The binder covers a patch of a Thermoactinomyces gamma-glutamylcyclotransferase built mostly from loops and short stretches of helix, where aromatic and aliphatic side chains lie among charged ones. The binder is a helical minibinder of 93 residues. All structures and outcomes here are computed predictions, and no binding was measured.

Target sequence: MKSKDEMTKIPVFVYGTLRSGLENYKRILQNKTASEIPAAMKGKMYSVNTELSYPCVIEGEDTIQGELMVIKEEYYWDVLKDLDWLEDYQEDDEEGSLYLRRLREVNLQNGEKAIAWVYLWNRGVSEDLYVKSGDWKRYIHQSKRDPDKS

Starting binder: GRTLLEIAAALYKVLAQYAYENDVEFDLNFQQLAKKLIRLIADIKSGKFDLEEFVETVEEMIERFNIDEDEEVYEEIQELLEELKERYEEENQ

Structure prediction before any mutation:
Amino acid sequence: MKSKDEMTKIPVFVYGTLRSGLENYKRILQNKTASEIPAAMKGKMYSVNTELSYPCVIEGEDTIQGELMVIKEEYYWDVLKDLDWLEDYQEDDEEGSLYLRRLREVNLQNGEKAIAWVYLWNRGVSEDLYVKSGDWKRYIHQSKRDPDKS
Amino acid sequence: GRTLLEIAAALYKVLAQYAYENDVEFDLNFQQLAKKLIRLIADIKSGKFDLEEFVETVEEMIERFNIDEDEEVYEEIQELLEELKERYEEENQ
Repeated sequence: MKSKDEMTKIPVFVYGTLRSGLENYKRILQNKTASEIPAAMKGKMYSVNTELSYPCVIEGEDTIQGELMVIKEEYYWDVLKDLDWLEDYQEDDEEGSLYLRRLREVNLQNGEKAIAWVYLWNRGVSEDLYVKSGDWKRYIHQSKRDPDKS
Repeated sequence: GRTLLEIAAALYKVLAQYAYENDVEFDLNFQQLAKKLIRLIADIKSGKFDLEEFVETVEEMIERFNIDEDEEVYEEIQELLEELKERYEEENQ
């Protein structure tokens, strides 16, 4: 088996709080990416709950908006470790994990395709929390509006 | 009485609401703790609930949120934790 230094370093597709301009991008990814490319993948997006704002994605046919994050070589394993920890991905106990890290094909804004790591939800969802647009940035922007509720 | 699931979900909601109302920063540690609670609650349906880990996670959130012992929400959380422990013992006897 190749050492970690010799393994292909696969980029990460982010669709939630790690997208550029959001809270976790600054905490984990800022200054650690070689490129950040608008991209999309097939899936179905939900908010996890109404109290704490973050998304999840399961298998589906909707278009999920996000970015492909190409991690700088010197940070790759540290970033992947931080993401696995944040998403509760337990490589040695996938059934016990909250999110699963999986390879998926994504479509880049320039029309090209790429294979990326993505964190997919490994629990049930509530249909009341379905994010129809598949776009977390749009969703949280609309949720922060304070229209008169009647 | 309430089920184990209902009590655990109520604890999560009380903590989440407190964090929202008091502008608690949603930093990486908070996010990880919240995800841990969500996982533990989901595991109740499969019979795999780890009471000790759930209680420890709630107590760490209380500390990180700086919830004072004299706040009404602190008493509410403690009452829910006691109810959770009692229900757990009933279901596992």

At the start, the binder's first helix lies against the target loop around Leu52, and the binder loop that follows meets target Arg27. The second helix runs past target Trp85, Tyr54 and Asp88 to Arg123. Each variant applies script-chosen binder edits to the best design so far, the incumbent, and is compared with it.

The first variant combines Y12F, F26L and N29G. In the first helix, binder Tyr12 hydrogen-bonds to target Asn49 and lies against Leu52. Loop residue Phe26 rests on target Leu52 and Tyr54, and Asn29 grazes target Trp85. The predicted outcome is a gain in binding, and this becomes the incumbent. Phe12 gives up the hydrogen bond and packs on target Glu51 and Leu52, Leu26 keeps only a backbone hydrogen bond to target Arg27, and Gly29 still grazes Trp85. A plain ring may suit the nonpolar Leu52, but no edit is isolated.

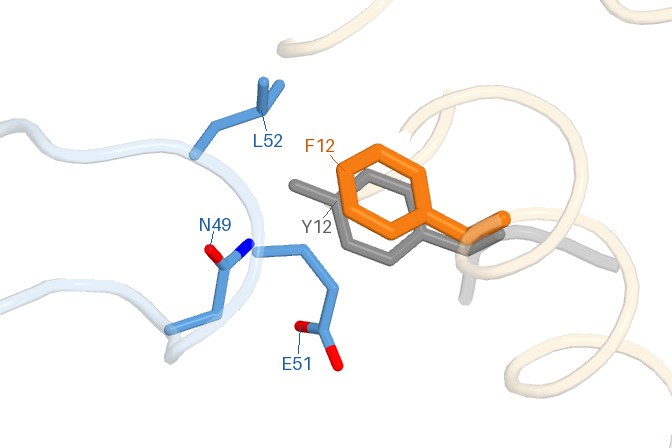
Y12F beside target Asn49, Glu51 and Leu52, with the old side chain gray, the new one orange and target residues blue. The close-ups each come from a single predicted structure, whose polar contacts are dashed; the text goes by what most predictions agree on, which may be fewer bonds.

Next come L26F and R39Q. Binder Leu26 makes that backbone bond, while Arg39, in the second helix, forms a salt bridge with target Asp88 and lies against the like-charged Arg123. Following these edits, predicted binding is greatly reduced, with no reliable placement of the binder. Phe26 was accommodated in the starting design, so suspicion falls on Gln39, which has no charge to pair with Asp88.

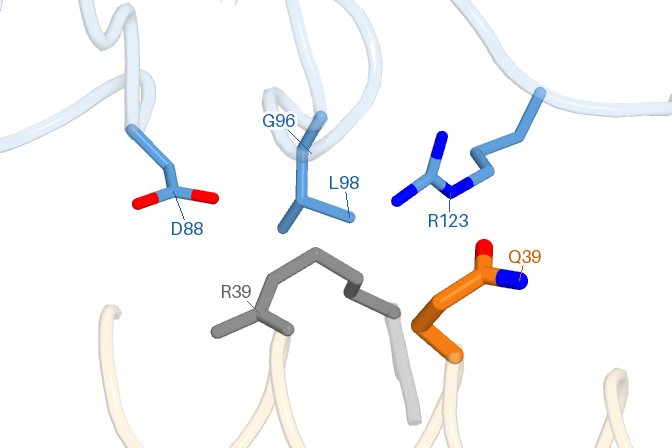
R39Q with target Asp88, Gly96, Leu98 and Arg123.

L26A, Q31L, I38F and R39L also change the loop and second helix. Besides the contacts of Leu26 and Arg39, they involve binder Gln31's hydrogen bond to target Asn24 and Ile38's packing on target Val48 and Tyr54. Put simply, the binder is expected to stick far less tightly, and the model cannot place it with confidence. Leucine can supply neither the hydrogen bond nor the salt bridge, and Phe38 may be too bulky.

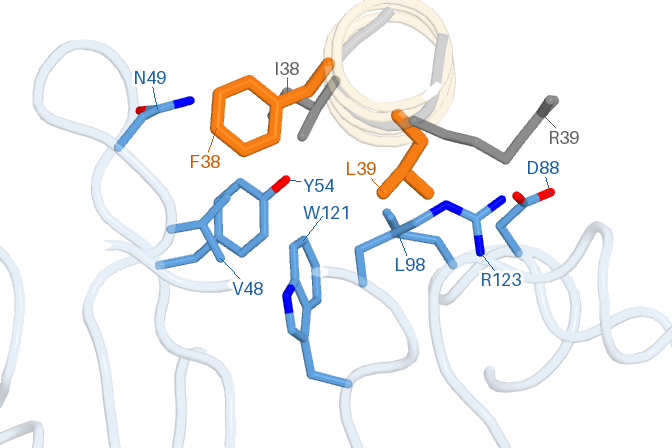
R39L and I38F, overlaid on the earlier pose, near target Val48, Tyr54, Asp88 and Arg123.

A16I and L28V alter nonpolar side chains. Binder Ala16, in the first helix, touches target Glu51, and Leu28, early in the second, nestles among target Arg27, Ile28, Trp85 and Leu86. The variant is modelled as a weaker binder. Both new residues keep the same partners, but binder Phe12 loses target Leu52 and Arg39 moves off Arg123. Side chains that branch next to the backbone fit helices less well and may disturb the seating.

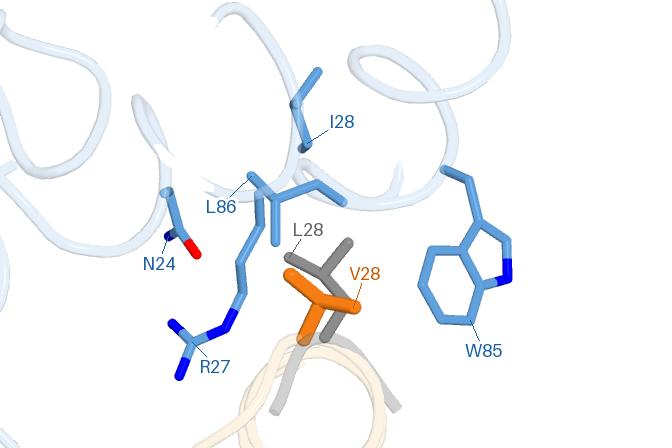
L28V among target Arg27, Ile28, Trp85 and Leu86.

Another variant carries K13L, E21M, K35R and A42I. In the first helix, binder Lys13 brushes target Glu51 and Glu21 has no lasting partner. In the second, Lys35 lies on target Tyr54 and Leu98, hydrogen-bonds to the Leu86 backbone and pairs with Glu87, while Ala42 touches target Arg123. The model says the edits weaken the interface severely. Yet Arg35 keeps lysine's contacts, Leu13 packs on target Glu51 and Ile42 adds target Trp121. Binder Phe12 loses Glu51 and Arg39 no longer rests on Arg123, but the contacts do not explain so large a drop.

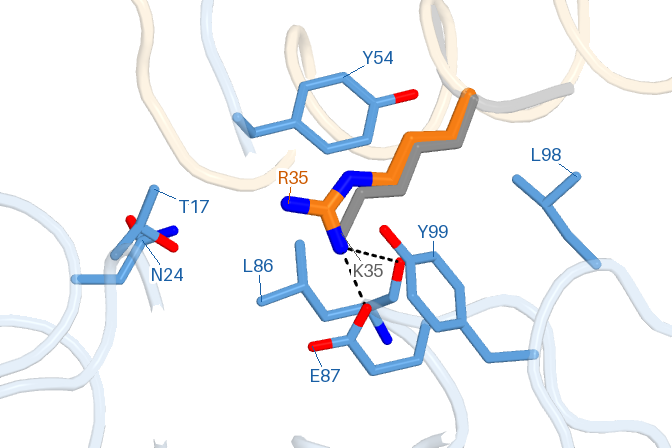
K35R with target Tyr54, Leu86, Glu87 and Leu98.

K13I, L26H and L28I replace the binder lysine near target Glu51, the loop leucine bonded to Arg27 and the leucine beside Trp85. Carrying them, the binder is impaired in predicted binding. Ile13 packs on target Glu51, His26 adds a hydrogen bond to target Glu23, and the new isoleucine at 28 keeps leucine's partners. Binder Gln32 and Arg39 gain contacts too, but Glu25 loses its salt bridge to target Arg27. That loss, or branching at 28 again, may outweigh the additions.

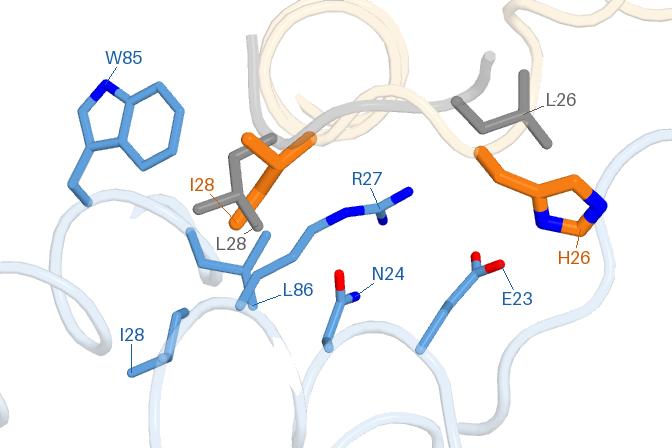
L28I and L26H near target Glu23, Arg27, Ile28 and Trp85.

E25P, D27E and A34K come next. In the binder loop, Glu25 pairs with target Arg27 and Asp27 skims it, while Ala34, in the second helix, just reaches target Leu52. The computed outcome is a large loss of binding, with no dependable pose. Proline removes the charge and restricts the loop, and lysine may not fit where alanine sat.

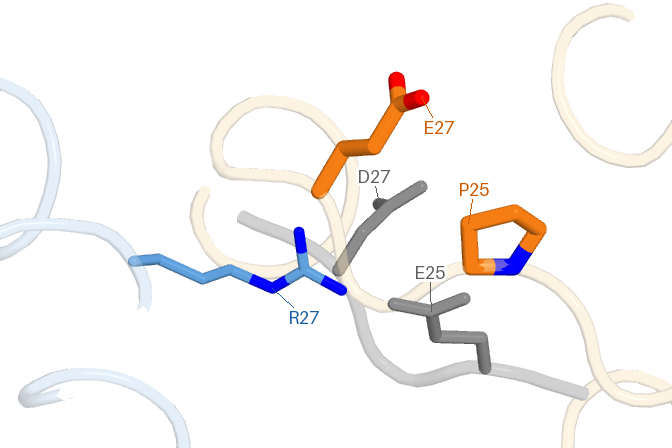
E25P and D27E beside target Arg27.

K13R and L28F enlarge binder Lys13, at the edge of target Glu51, and Leu28, in the hollow by target Ile28 and Trp85. Following the pair, modelled binding falls sharply and the binder's position becomes uncertain. Lysine to arginine is a mild change at a marginal contact, so a ring too big for the hollow is the likelier cause.

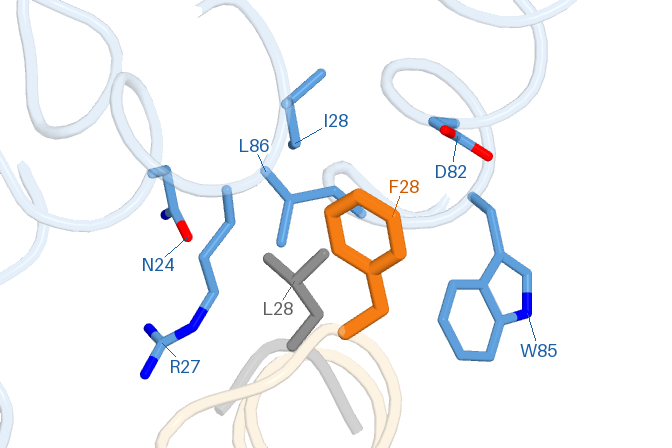
L28F among target Arg27, Ile28, Trp85 and Leu86.

F12D, L26V, R39L and D43P span the interface. Binder Phe12 covers target Glu51 and Leu52, Leu26 bonds to the target's Arg27, and Arg39 and Asp43 form salt bridges with target Asp88 and Arg123 respectively. This binder is predicted to stick much less tightly, and no convincing complex emerges. Plausible causes include the lost salt bridges, an acid placed near Glu51 and a proline in the second helix.

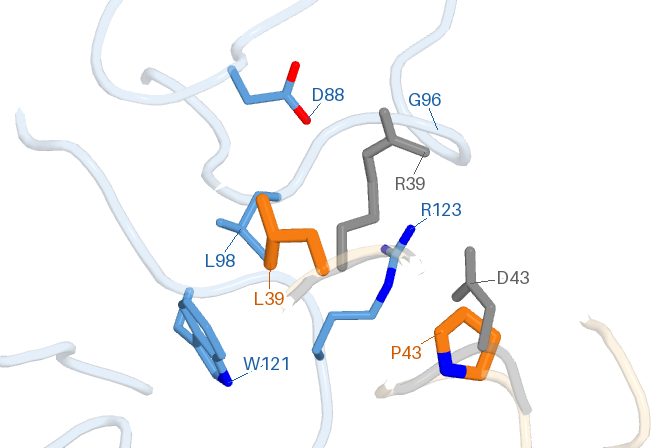
R39L and D43P, overlaid on the earlier pose, near target Asp88, Leu98 and Arg123.

A16N, L28Q, R39E and D43Q change binder Ala16 against target Glu51, Leu28 in its hollow, and the same salt-bridging pair. The variant behaves in the model as a badly compromised binder, without a trustworthy pose. Glu39 would face the like charge of target Asp88, and Gln28 would put a polar amide against largely nonpolar neighbours. Either could contribute.

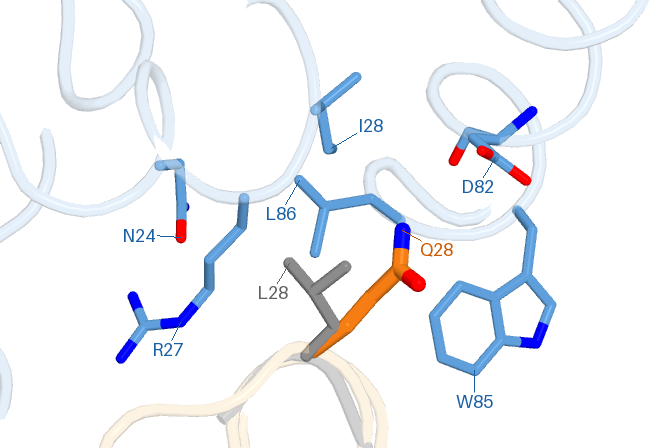
L28Q, overlaid on the earlier pose, among target Arg27, Ile28, Trp85 and Leu86.

F12N, Q17D, A34S and R39I replace binder Phe12 and Ala34, both near target Leu52, along with Gln17, which has no steady partner, and Arg39, which pairs with target Asp88. The model says they weaken the interface. The binder shifts, and Asn12, Asp17 and Ser34 make no stable contact. Ile39 settles on target Val48, Leu98 and Trp121, while binder Glu25 and Gln31 lose their polar links to target Arg27 and Asn24. A nonpolar residue can thus find partners at 39, though here in a different, less favored arrangement.

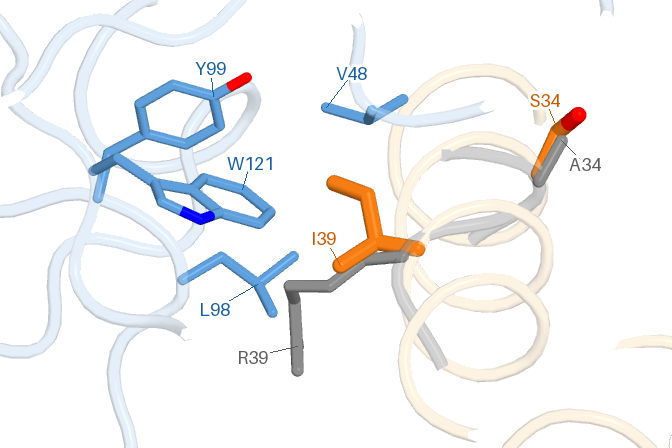
R39I and A34S near target Val48, Leu98, Tyr99 and Trp121, with the old binder overlaid on the new pose.

K13E, K35H and R39I replace basic binder residues: Lys13 near target Glu51, Lys35 paired with Glu87 and Arg39 paired with Asp88. With these edits, predicted binding is heavily impaired and the model finds no assured placement. Since Ile39 allowed a pose in the previous variant, the additional loss of positive charge facing an acidic surface may matter.

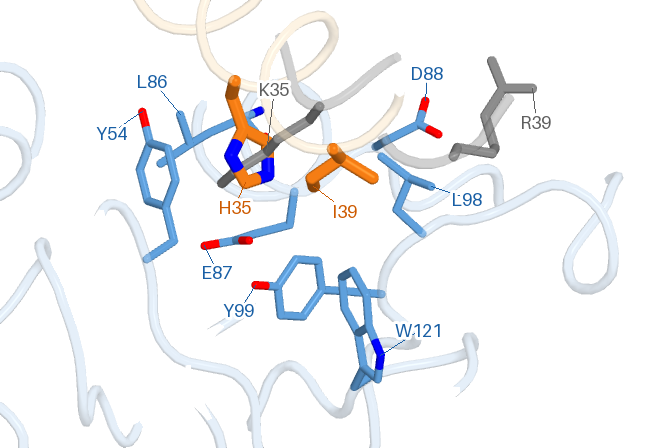
K35H and R39I with target Tyr54, Glu87, Asp88 and Leu98.

F30L, Q31D and R39Y all fall in the second helix, where binder Phe30 rests on target Leu52, Gln31 bonds to Asn24 and Arg39 pairs with Asp88. The predicted outcome is a steep loss of binding, with the pose unresolved. Shorter side chains at 30 and 31 may fall short of their partners, and tyrosine cannot replace arginine's charge.

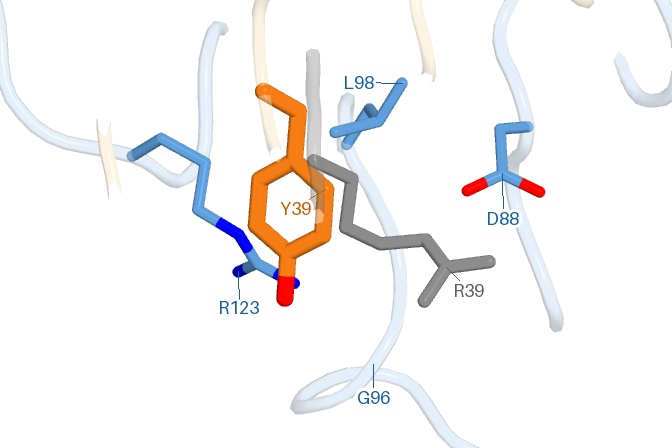
R39Y with target Asp88, Gly96, Leu98 and Arg123.

A42H and T57V change binder Ala42, which touches target Arg123, and Thr57, in the third helix, which has no regular target contact. Following these edits, predicted binding is enhanced, and the variant becomes the incumbent. His42 lies against both target Trp121 and Arg123. Binder Gln32 hydrogen-bonds to the target's Trp85 backbone, and Arg39 reaches Leu98. Histidine's flat ring may suit those flat neighbours, although Ile42 reached the same pair in a much weaker variant. Val57 makes no contact but could help through the fold.

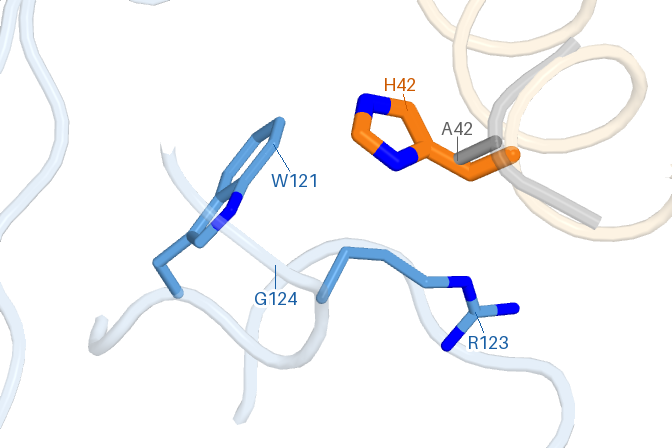
A42H beside target Trp121, Arg123 and Gly124.

F12H, Y20F and G29A alter binder Phe12, on target Glu51 and Leu52, and also Tyr20 and Gly29, which lightly touch target Pro147 and Trp85 respectively. Put simply, the binder is expected to stick less tightly. His12 only skims the target loop, Phe20 has no steady contact, and Ala29 still grazes Trp85. The smaller, more polar ring at 12 probably covers Leu52 less well.

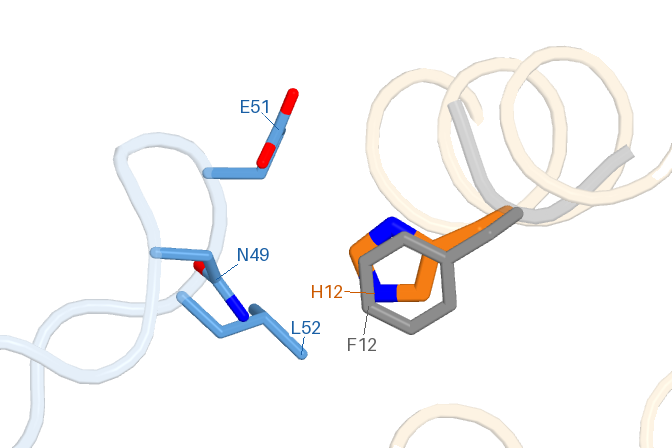
F12H with target Asn49, Glu51 and Leu52.

Y20W, D23E, G29R and K35H involve those light contacts of binder Tyr20 and Gly29, the unengaged loop residue Asp23, and Lys35 with its links to target Leu86 and Glu87. The variant is modelled as a far poorer binder that cannot be confidently positioned. Histidine is shorter than lysine and mostly neutral, so it probably cannot keep those links, though the added bulk at 20 and 29 may also hurt.

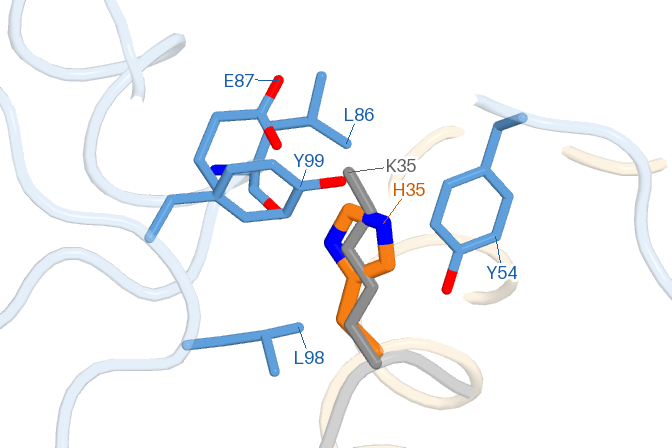
K35H with target Tyr54, Leu86, Glu87 and Leu98.

Y20K, D23N, N66G and E71P change binder Tyr20, which brushes target Pro147, and residues with no steady contact: Asp23 and Asn66 in loops and Glu71 in the fourth helix. The model says they strengthen the interface greatly, making this the incumbent. Lys20 hydrogen-bonds to the backbone of target Glu51, and the other new residues make no lasting contact. Binder Ala16 and Glu25 now pack on target Leu52, and Leu26 on Glu23, while Glu25 gives up its Arg27 salt bridge and Leu28 loses Leu86. Lysine may anchor the first helix, and the net loss of negative charge may suit this acidic surface. Gly66 and Pro71 could also help the fold, so the credit cannot be assigned.

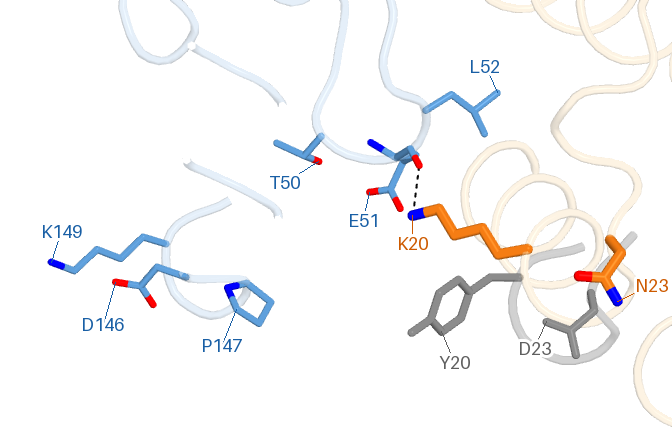
Y20K and D23N near target Thr50, Glu51, Leu52 and Pro147.

That variant is the best overall, with a confidently modelled interface and far better predicted binding than the start. It carries Y12F, F26L and N29G, then A42H and T57V, then Y20K, D23N, N66G and E71P.

Final binder: GRTLLEIAAALFKVLAQYAKENNVELDLGFQQLAKKLIRLIHDIKSGKFDLEEFVEVVEEMIERFGIDEDPEVYEEIQELLEELKERYEEENQ

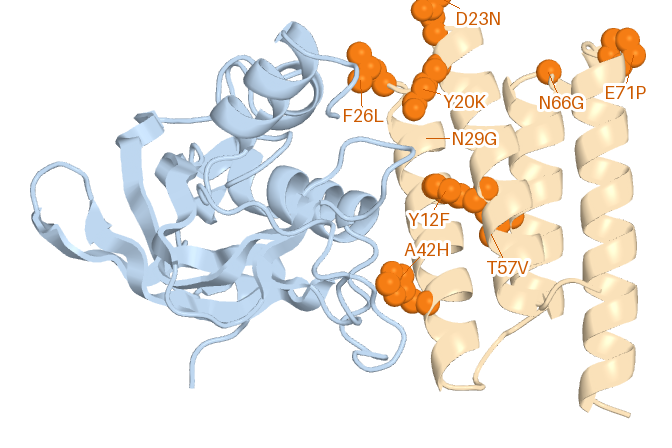
The final complex, with the target pale blue, the binder pale orange and side chains that differ from the start as orange spheres.

Because edits always came in groups, lessons about single positions remain inferences. The predictions favor nonpolar cover for target Leu52 from binder Phe12, Ala16 and Phe30, with Lys20 bonding to the Glu51 backbone nearby. They favor leucine at binder 28 against target Ile28 and Trp85, glutamines at 31 and 32 for hydrogen bonds to target Asn24 and Trp85, and Ile38 on target Val48 and Tyr54. Further along, they favor matched charges: binder Lys35 with target Glu87, Arg39 with Asp88, Asp43 with Arg123 and, in the final model, Lys48 with Glu95. Binder His42 fits against target Trp121 and Arg123.

The predictions disfavor polar replacements for binder Phe12, and every variant that replaces Leu28, Lys35 or Arg39 fares worse, even when the substitution is conservative. The salt bridge from binder Glu25 appears dispensable, and extra contacts alone do not ensure better predicted binding.